# Antibody recognition of ClpS, edit by edit

The target is ClpS, the adaptor of the ATP-dependent Clp protease, from a Rhodothermales bacterium. The binder is an antibody Fv.

Target sequence: MRMEEQIAVAVEVDEAPEEGVALGAPWFVILFNDEIHSFDEVVLQVMKATGCSMRRAASLTLKAHNSGQAGVYSGDIGECVRVQAVLSEIALRTELRG

Starting Fv: VH: QVQLKQSDAELVKPGASVKISCKASGYTSDRYAIHWVKQKPEQGLDWIGYIVIDDGNTKYNEKFKDKVTLTADKSSSTASMHLNSLTSEDSAVYFCKRNIGPYYYWGQGTTLTVSS VL: DILMTQSHKFMSTSVGDRVSITCKASQDIFVVLAWYQQKPGRSPKVLIYSASNRATGVPDRFTGSGSGTDFTLTISNVQSEDLTDYFCQQDYSYPRTFGVGTKLELK

Modelled complex:
Amino acid sequence: MRMEEQIAVAVEVDEAPEEGVALGAPWFVILFNDEIHSFDEVVLQVMKATGCSMRRAASLTLKAHNSGQAGVYSGDIGECVRVQAVLSEIALRTELRG
Amino acid sequence: QVQLKQSDAELVKPGASVKISCKASGYTSDRYAIHWVKQKPEQGLDWIGYIVIDDGNTKYNEKFKDKVTLTADKSSSTASMHLNSLTSEDSAVYFCKRNIGPYYYWGQGTTLTVSS
Amino acid sequence: DILMTQSHKFMSTSVGDRVSITCKASQDIFVVLAWYQQKPGRSPKVLIYSASNRATGVPDRFTGSGSGTDFTLTISNVQSEDLTDYFCQQDYSYPRTFGVGTKLELK
Repeated sequence: MRMEEQIAVAVEVDEAPEEGVALGAPWFVILFNDEIHSFDEVVLQVMKATGCSMRRAASLTLKAHNSGQAGVYSGDIGECVRVQAVLSEIALRTELRG
Repeated sequence: QVQLKQSDAELVKPGASVKISCKASGYTSDRYAIHWVKQKPEQGLDWIGYIVIDDGNTKYNEKFKDKVTLTADKSSSTASMHLNSLTSEDSAVYFCKRNIGPYYYWGQGTTLTVSS
Repeated sequence: DILMTQSHKFMSTSVGDRVSITCKASQDIFVVLAWYQQKPGRSPKVLIYSASNRATGVPDRFTGSGSGTDFTLTISNVQSEDLTDYFCQQDYSYPRTFGVGTKLELK
């Protein structure tokens, strides 16, 4: 019949600072360092996945190189799953963290 | 300090096979690709393919798929390129290279001369 | 396969001049282009990555520009050590492809 949109969970992302109580808190997409692809390939894919600027994508890619990983996106779980799927199109290694 | 050291120049006869090696050192990552590039005098460079040291996964330029086989030995951090059925068209300098962040590191090159 | 075209195989110049070497891609590669310098008997050395970013240690007289299909390497105040070969490479897709190079010679 219909899929009434999924039951709205009355959960609100709280931007107030708080700690530990993260009902509806942003999820994160973590990108791991990659030395199989070129730098530019990773930058381009991050731009495609997140919609961020090239300067931002290059900074995030460099952070993944320098630190082993970088958080490249935050948002609700559905958005993060979409971002992760785009990064996976070229087999970049990622992880979702909530 | 990152280094890619390639094996010495080779002089071989047509029809033979040869192995050119590339040993990586000076960097701690265990998951990386070694790319191979062919350069003939007065001509451009041709990308041959890559191999991932950790798991042996390869990608080949279709142009070289029947000529080249790439192998890797993780324990020695060594990638090898095997060229079969050599002809004078295979005479070239062959480079290995890897990408670390935005930078490219190249081996010193290995000259292959195929001569009767 | 993406064809990388350098229209001039040879270019003559003098020390102190400004010279521009061009590279054209057969399809849009955004900024995913590197410029290399290669001296005789040596391996290539990257000068520019991502079309316009100088690699560490490269003098600021080397400048990369362009996006899409048309790219330029500009050398201002040419030095004698700059009189060698230059080529471009795309990392946008496989197979990776290179321009055939431009040799910069003394006029």

The site combines a loop bearing Glu35, Ile36 and Ser38 with a helical surface, where acidic Asp40 and Glu41 lie among hydrophobic Phe39, Leu44, Met54 and Leu62. Antibody residues are prefixed H: (heavy) or L: (light) and numbered sequentially along each chain; unprefixed residues belong to ClpS.

All structures and outcomes here are predicted by computation, not measured in a laboratory. Each mutant is made from, and compared with, the incumbent, the best design so far.

## H:R31N, H:I100L and L:V32I

This mutant ranks worse than the starting design. Originally, H:Arg31 lies against Ile36 and near the like-charged Arg93, H:Ile100 grazes Glu35 and His65, and L:Val32 rests on Asp40 and Leu44. The mutant has no reliable binding geometry, so no single edit can be blamed.

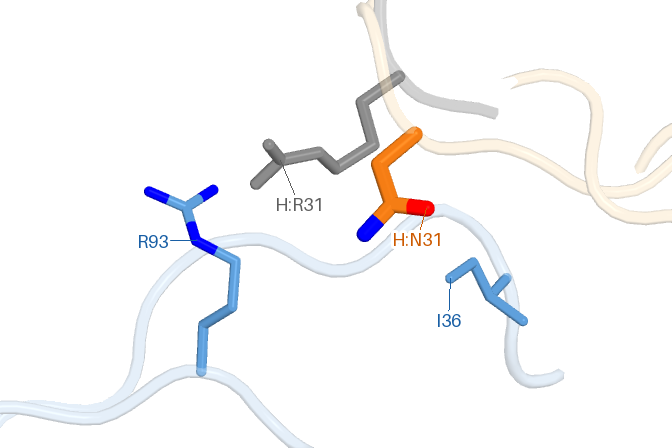
H:R31N beside Ile36 and Arg93, with the old side chain gray, the new one orange and target residues blue. The close-ups each come from a single predicted structure, whose polar contacts are dashed; only those that persist from model to model count as bonds in the text.

## H:Y27K, H:R98Y and H:G101M

The calculation disfavors this combination. It removes two partners of Glu35, the hydrogen-bonding H:Tyr27 and the salt-bridging H:Arg98, and adds bulk near Phe39 and His65. Any of these changes could explain why the model cannot place the antibody with confidence.

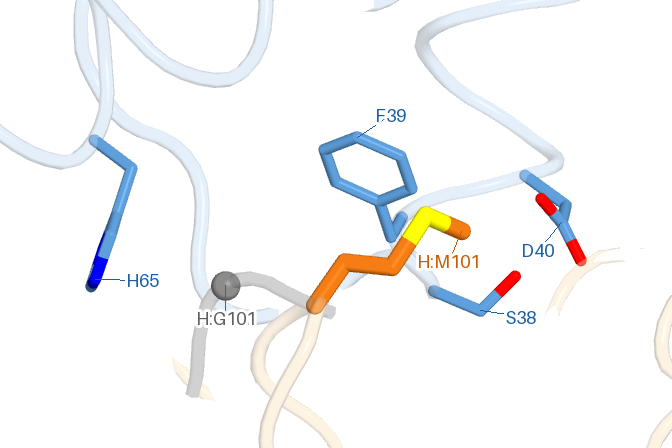
H:G101M laid onto the earlier pose, with Ser38, Phe39, Asp40 and His65.

## H:R31A and H:A33H

Predicted affinity falls. Both original residues touch Ile36, and H:Ala33 also makes a backbone-to-backbone hydrogen bond with Glu35. Histidine may crowd that close approach, or shortening H:Arg31 may cost packing; the pose is too uncertain to tell.

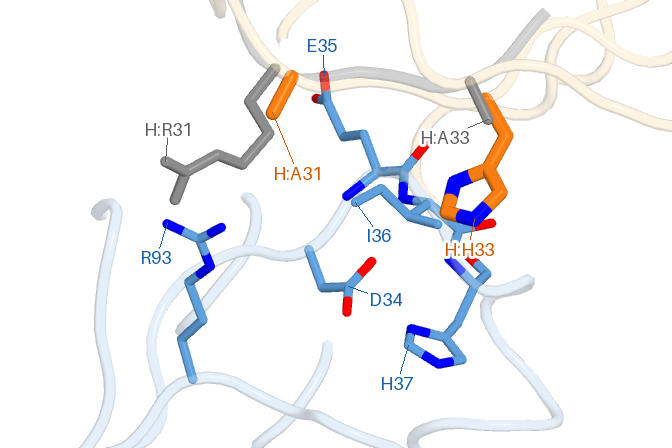
H:A33H and H:R31A laid onto the earlier pose, with Asp34, Glu35, Ile36, His37 and Arg93.

## H:V52I, H:N99A and L:Y92S

By the model, this mutant is less likely to bind. In the incumbent, H:Val52 meets Ile36, H:Asn99 skims Glu35 and Ser38, and L:Tyr92 covers Leu44. Losing the aromatic ring is a plausible cost, though no dependable pose emerges to separate the edits.

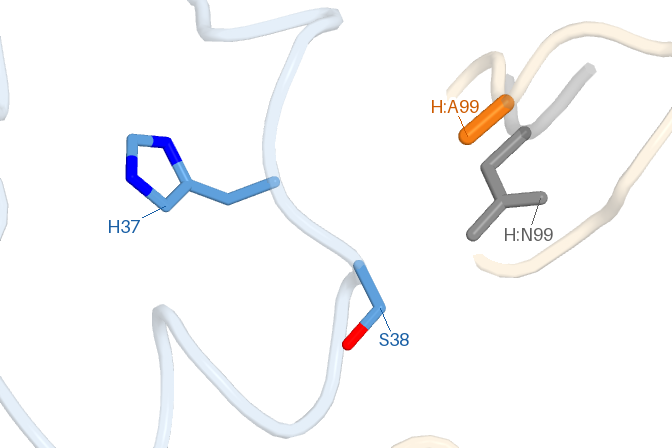
H:N99A beside His37 and Ser38.

## H:S29Y

This edit ranks worse and leaves the docking uncertain. H:Ser29, in CDR-H1, hydrogen-bonds to Glu35. Tyrosine also has a hydroxyl, but holds it much farther from the backbone, probably too far to preserve the bond.

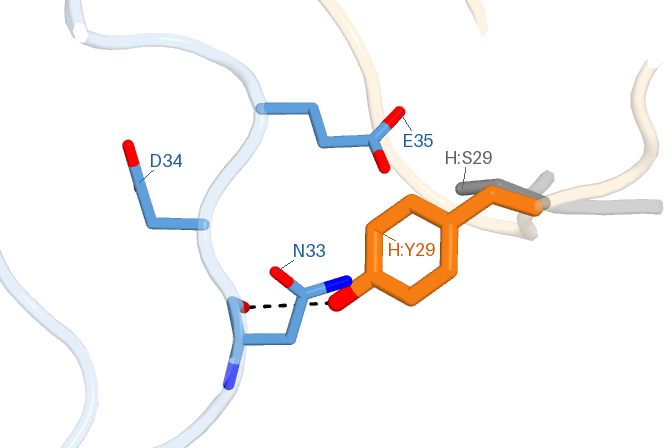
H:S29Y beside Asn33, Asp34 and Glu35.

## H:N99D and L:Y49R

The calculation favors this pair, which becomes the incumbent. At framework position L:49, arginine keeps tyrosine's contact with Phe39 and adds a salt bridge to Asp40. H:Asp99 touches Glu35 and Ser38 as lightly as asparagine does. Elsewhere, H:Tyr32 settles against Glu35, and L:Asp91 loses its packing on Ser38. The salt bridge is a tempting explanation, but this mutant does not isolate it.

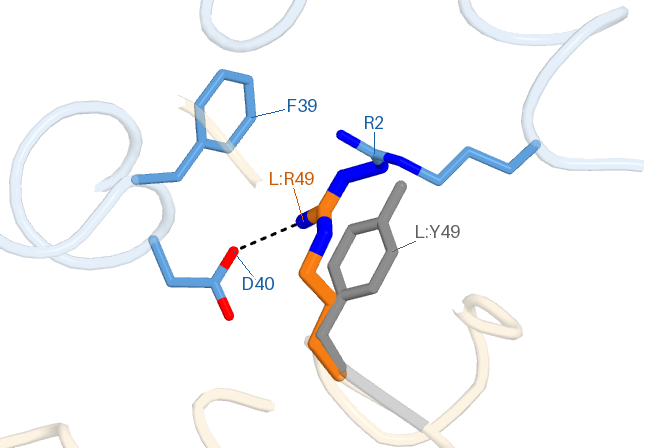
L:Y49R with Arg2, Phe39 and Asp40, the old binder laid onto the new pose.

## H:Y104A, L:N53L and L:A55H

Predicted affinity rises, and all three edits are carried forward. L:Leu53, in CDR-L2, gains a hydrophobic contact with Met54 where asparagine has no steady partner. H:Ala104 gives up a marginal contact with Asp40, and position L:55 makes no stable target contact before or after.

The pose also shifts. L:Arg49 now lies against Asp40, and L:Asp91 returns to Ser38 but approaches the like-charged Asp40. L:Phe30 leaves Met47 and Met54, and H:Tyr32 eases off Glu35. Leucine suits the methionine surface, but the gain belongs to the set.

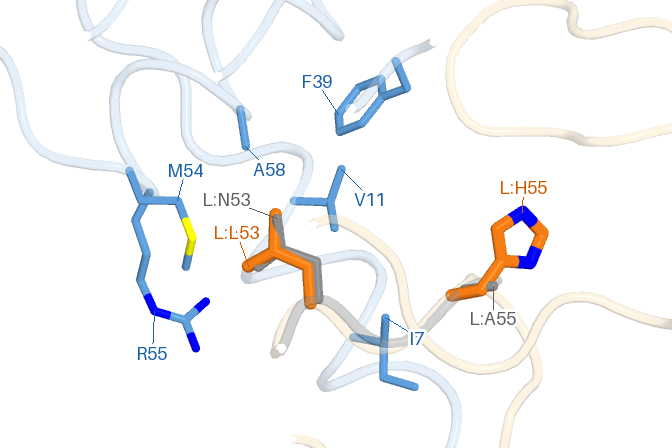
L:N53L and L:A55H with Ile7, Val11, Phe39, Met54, Arg55 and Ala58, the old binder laid onto the new pose.

## H:Y32M

This mutant ranks worse. H:Tyr32 only brushes Glu35 and Ile36, yet methionine loses both those contacts and the neighboring backbone hydrogen bond from H:Ala33 to Glu35. The ring may help hold CDR-H1 in shape.

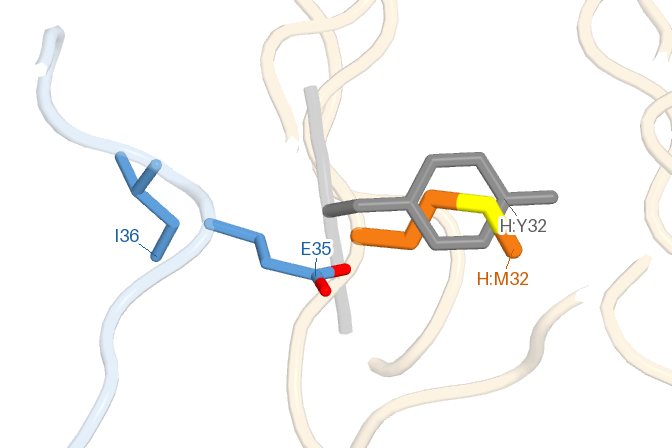
H:Y32M beside Glu35 and Ile36.

## L:R49Y

This reversion ranks about the same, and the incumbent keeps arginine. Tyrosine retains the Phe39 contact but loses the salt bridge to Asp40, while a hydrogen bond between L:Asp91 and Ser38 also disappears. In this background, the salt bridge seems dispensable.

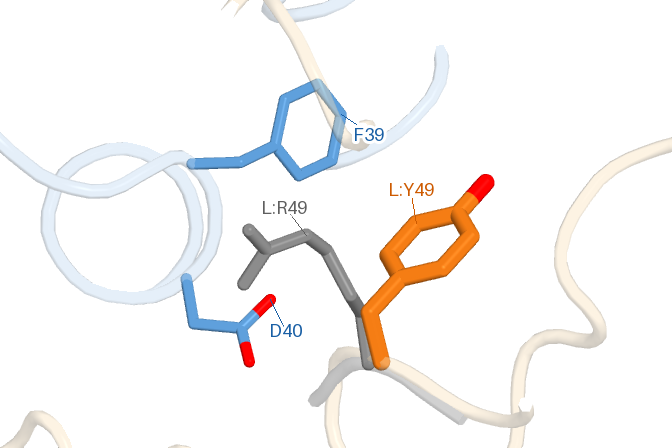
L:R49Y beside Phe39 and Asp40.

## L:Y92T

The calculation disfavors this CDR-L3 edit. Threonine scarcely reaches Leu44, which tyrosine covers. The pose shifts, bringing H:Tyr32 against Glu35 and H:Asp99 against Ser38 in place of L:Asp91, but these contacts do not compensate. Together with the earlier serine mutant, this suggests that Leu44 needs a large partner here.

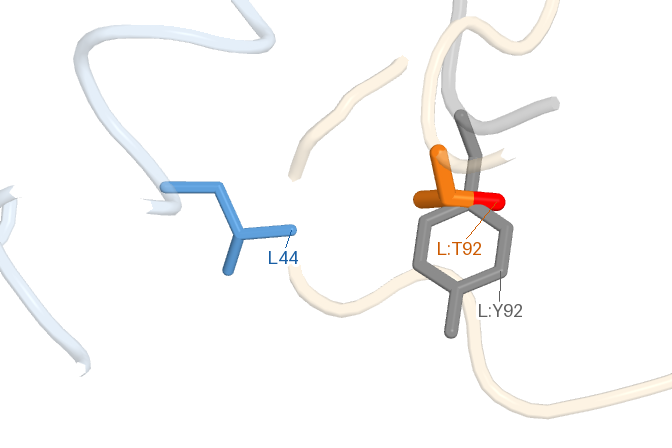
L:Y92T beside Leu44.

## H:G101N

Predicted affinity falls sharply, and no convincing pose remains. H:Gly101, in CDR-H3, makes only glancing contact with Phe39 and His65. There may be no room for a side chain, or the loop may need a backbone conformation that glycine adopts most easily.

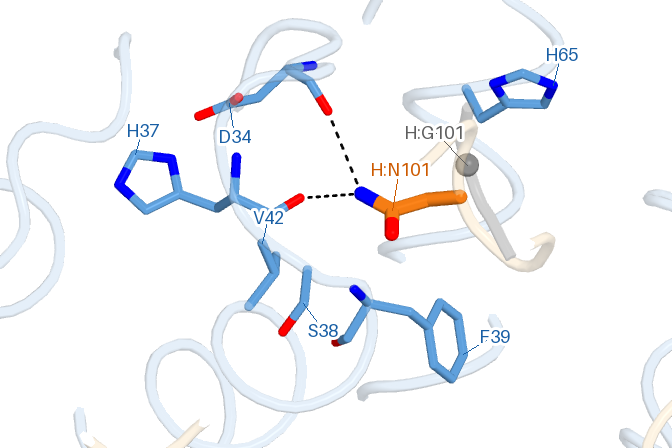
H:G101N among Asp34, His37, Ser38, Phe39, Val42 and His65.

## L:R49W and L:S50A

This pair ranks far worse, with no trustworthy docking. The incumbent engages Asp40 through the L:Arg49 salt bridge and through hydrogen bonds from L:Ser50, one involving backbone. Since tyrosine is tolerated at L:49, lost charge alone is an unlikely cause. Tryptophan's bulk, the missing serine hydroxyl, or both may be responsible.

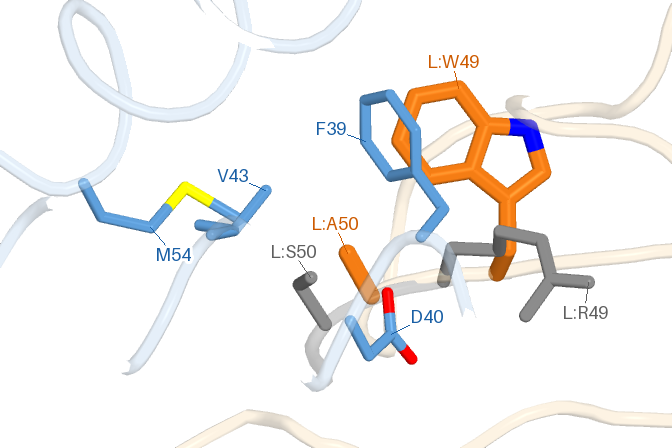
L:R49W and L:S50A with Phe39, Asp40, Val43 and Met54.

## H:Y32D and L:R49Y

By the model, this mutant is far less likely to bind, and its pose is unresolved. L:R49Y alone gives up the Asp40 salt bridge with little effect, which points to H:Y32D, at least in this pairing. Like methionine, aspartate removes the ring that may support CDR-H1, and it also puts negative charge near Glu35.

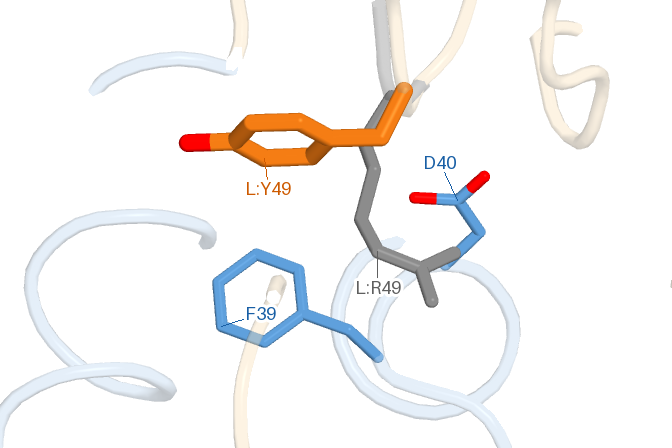
L:R49Y beside Phe39 and Asp40.

## L:D91S

The calculation favors this edit, and the mutant becomes the incumbent. L:Asp91 touches and hydrogen-bonds to Ser38, but its carboxylate sits close to Asp40. Serine gives up the packing and keeps the hydrogen bond without the charge, so relief of repulsion is the likely benefit.

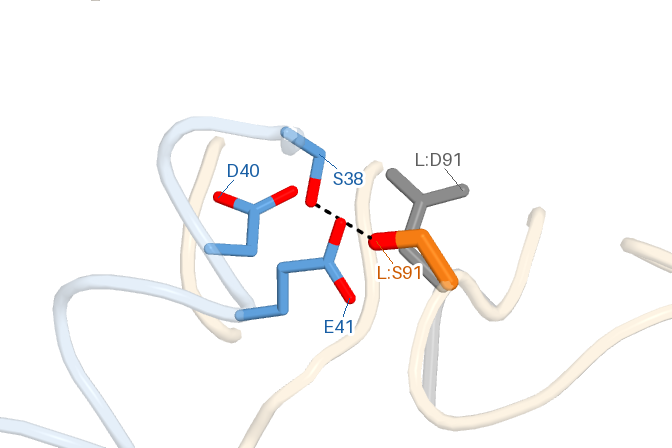
L:D91S beside Ser38, Asp40 and Glu41.

## H:G101F

This mutant ranks far worse and cannot be placed reliably. A ring might seem a good partner for nearby Phe39 and His65, but phenylalanine fares poorly, as do asparagine and the methionine-containing mutant. Such different side chains suggest a constraint of space or backbone shape rather than polarity.

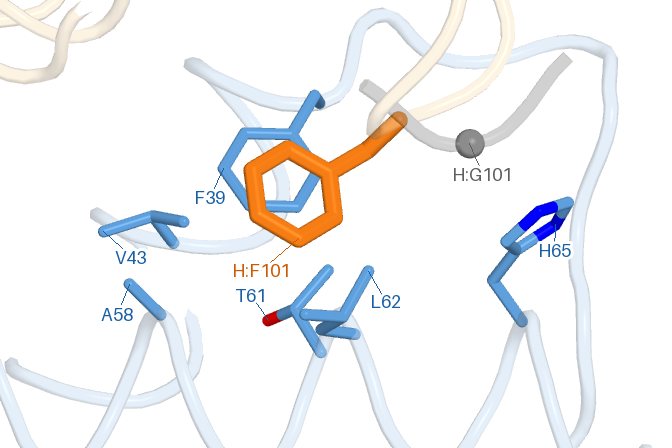
H:G101F laid onto the earlier pose, with Phe39, Val43, Ala58, Thr61, Leu62 and His65.

## H:P102L and L:L53D

Predicted affinity drops steeply. In the incumbent, H:Pro102 nestles against Phe39, Leu62 and His65, and L:Leu53 against Met54. The mutant docks differently, with both new residues merely grazing Asn66. Losing proline's rigidity or placing a charge against methionine could each undo the original fit.

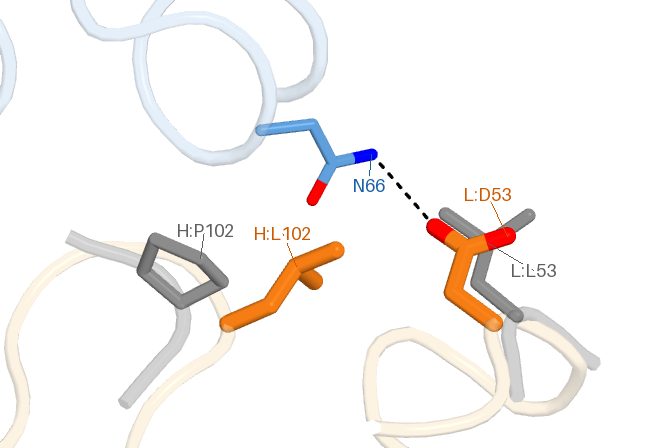
H:P102L and L:L53D with Asn66, the old binder laid onto the new pose.

## The resulting design

The best design carries H:N99D, H:Y104A, L:Y49R, L:N53L, L:A55H and L:D91S. It ranks far better than the start, and its predicted interface is of moderate confidence.

Final Fv: VH: QVQLKQSDAELVKPGASVKISCKASGYTSDRYAIHWVKQKPEQGLDWIGYIVIDDGNTKYNEKFKDKVTLTADKSSSTASMHLNSLTSEDSAVYFCKRDIGPYAYWGQGTTLTVSS VL: DILMTQSHKFMSTSVGDRVSITCKASQDIFVVLAWYQQKPGRSPKVLIRSASLRHTGVPDRFTGSGSGTDFTLTISNVQSEDLTDYFCQQSYSYPRTFGVGTKLELK

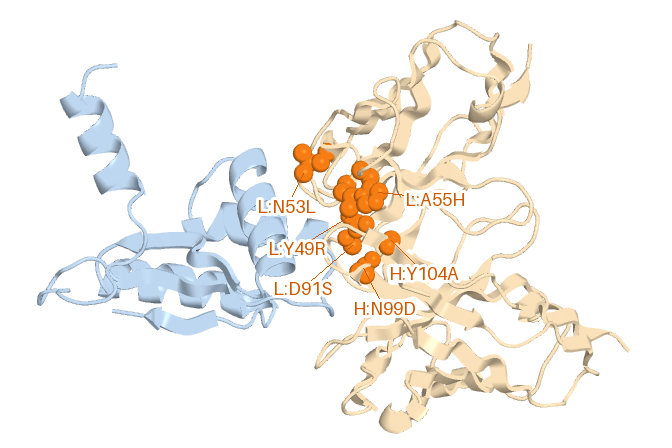
The final complex, with ClpS pale blue, the antibody pale orange and side chains that differ from the start as orange spheres.

## What ClpS wants from a binder

On the target loop, the predictions favor surrounding Glu35 with hydrogen bonds from H:Tyr27, H:Ser29 and the H:Ala33 backbone, plus a salt bridge from H:Arg98. H:Arg31, H:Ala33 and H:Val52 cover Ile36, and tyrosine is preferred at H:32.

On the hydrophobic surface, they favor keeping H:Gly101 and H:Pro102 beside Phe39, Leu62 and His65. Leu44 takes the ring of L:Tyr92, along with L:Phe30 and L:Val32, while Met54 meets nonpolar L:Val31 and L:Leu53. Of these, only H:101 and L:92 are tested by single edits.

Around the helical acids, the preferred design uses small, neutral hydrogen-bonding residues: L:Ser50 for Asp40 and L:Ser91 for nearby Ser38. L:Arg96 pairs with Glu41, and arginine or tyrosine serves at L:49.

The predictions argue against any of the tested side chains at H:101, bulk at H:29, a small residue at L:92, loss of the ring at H:32, and negative charge at L:91 beside Asp40.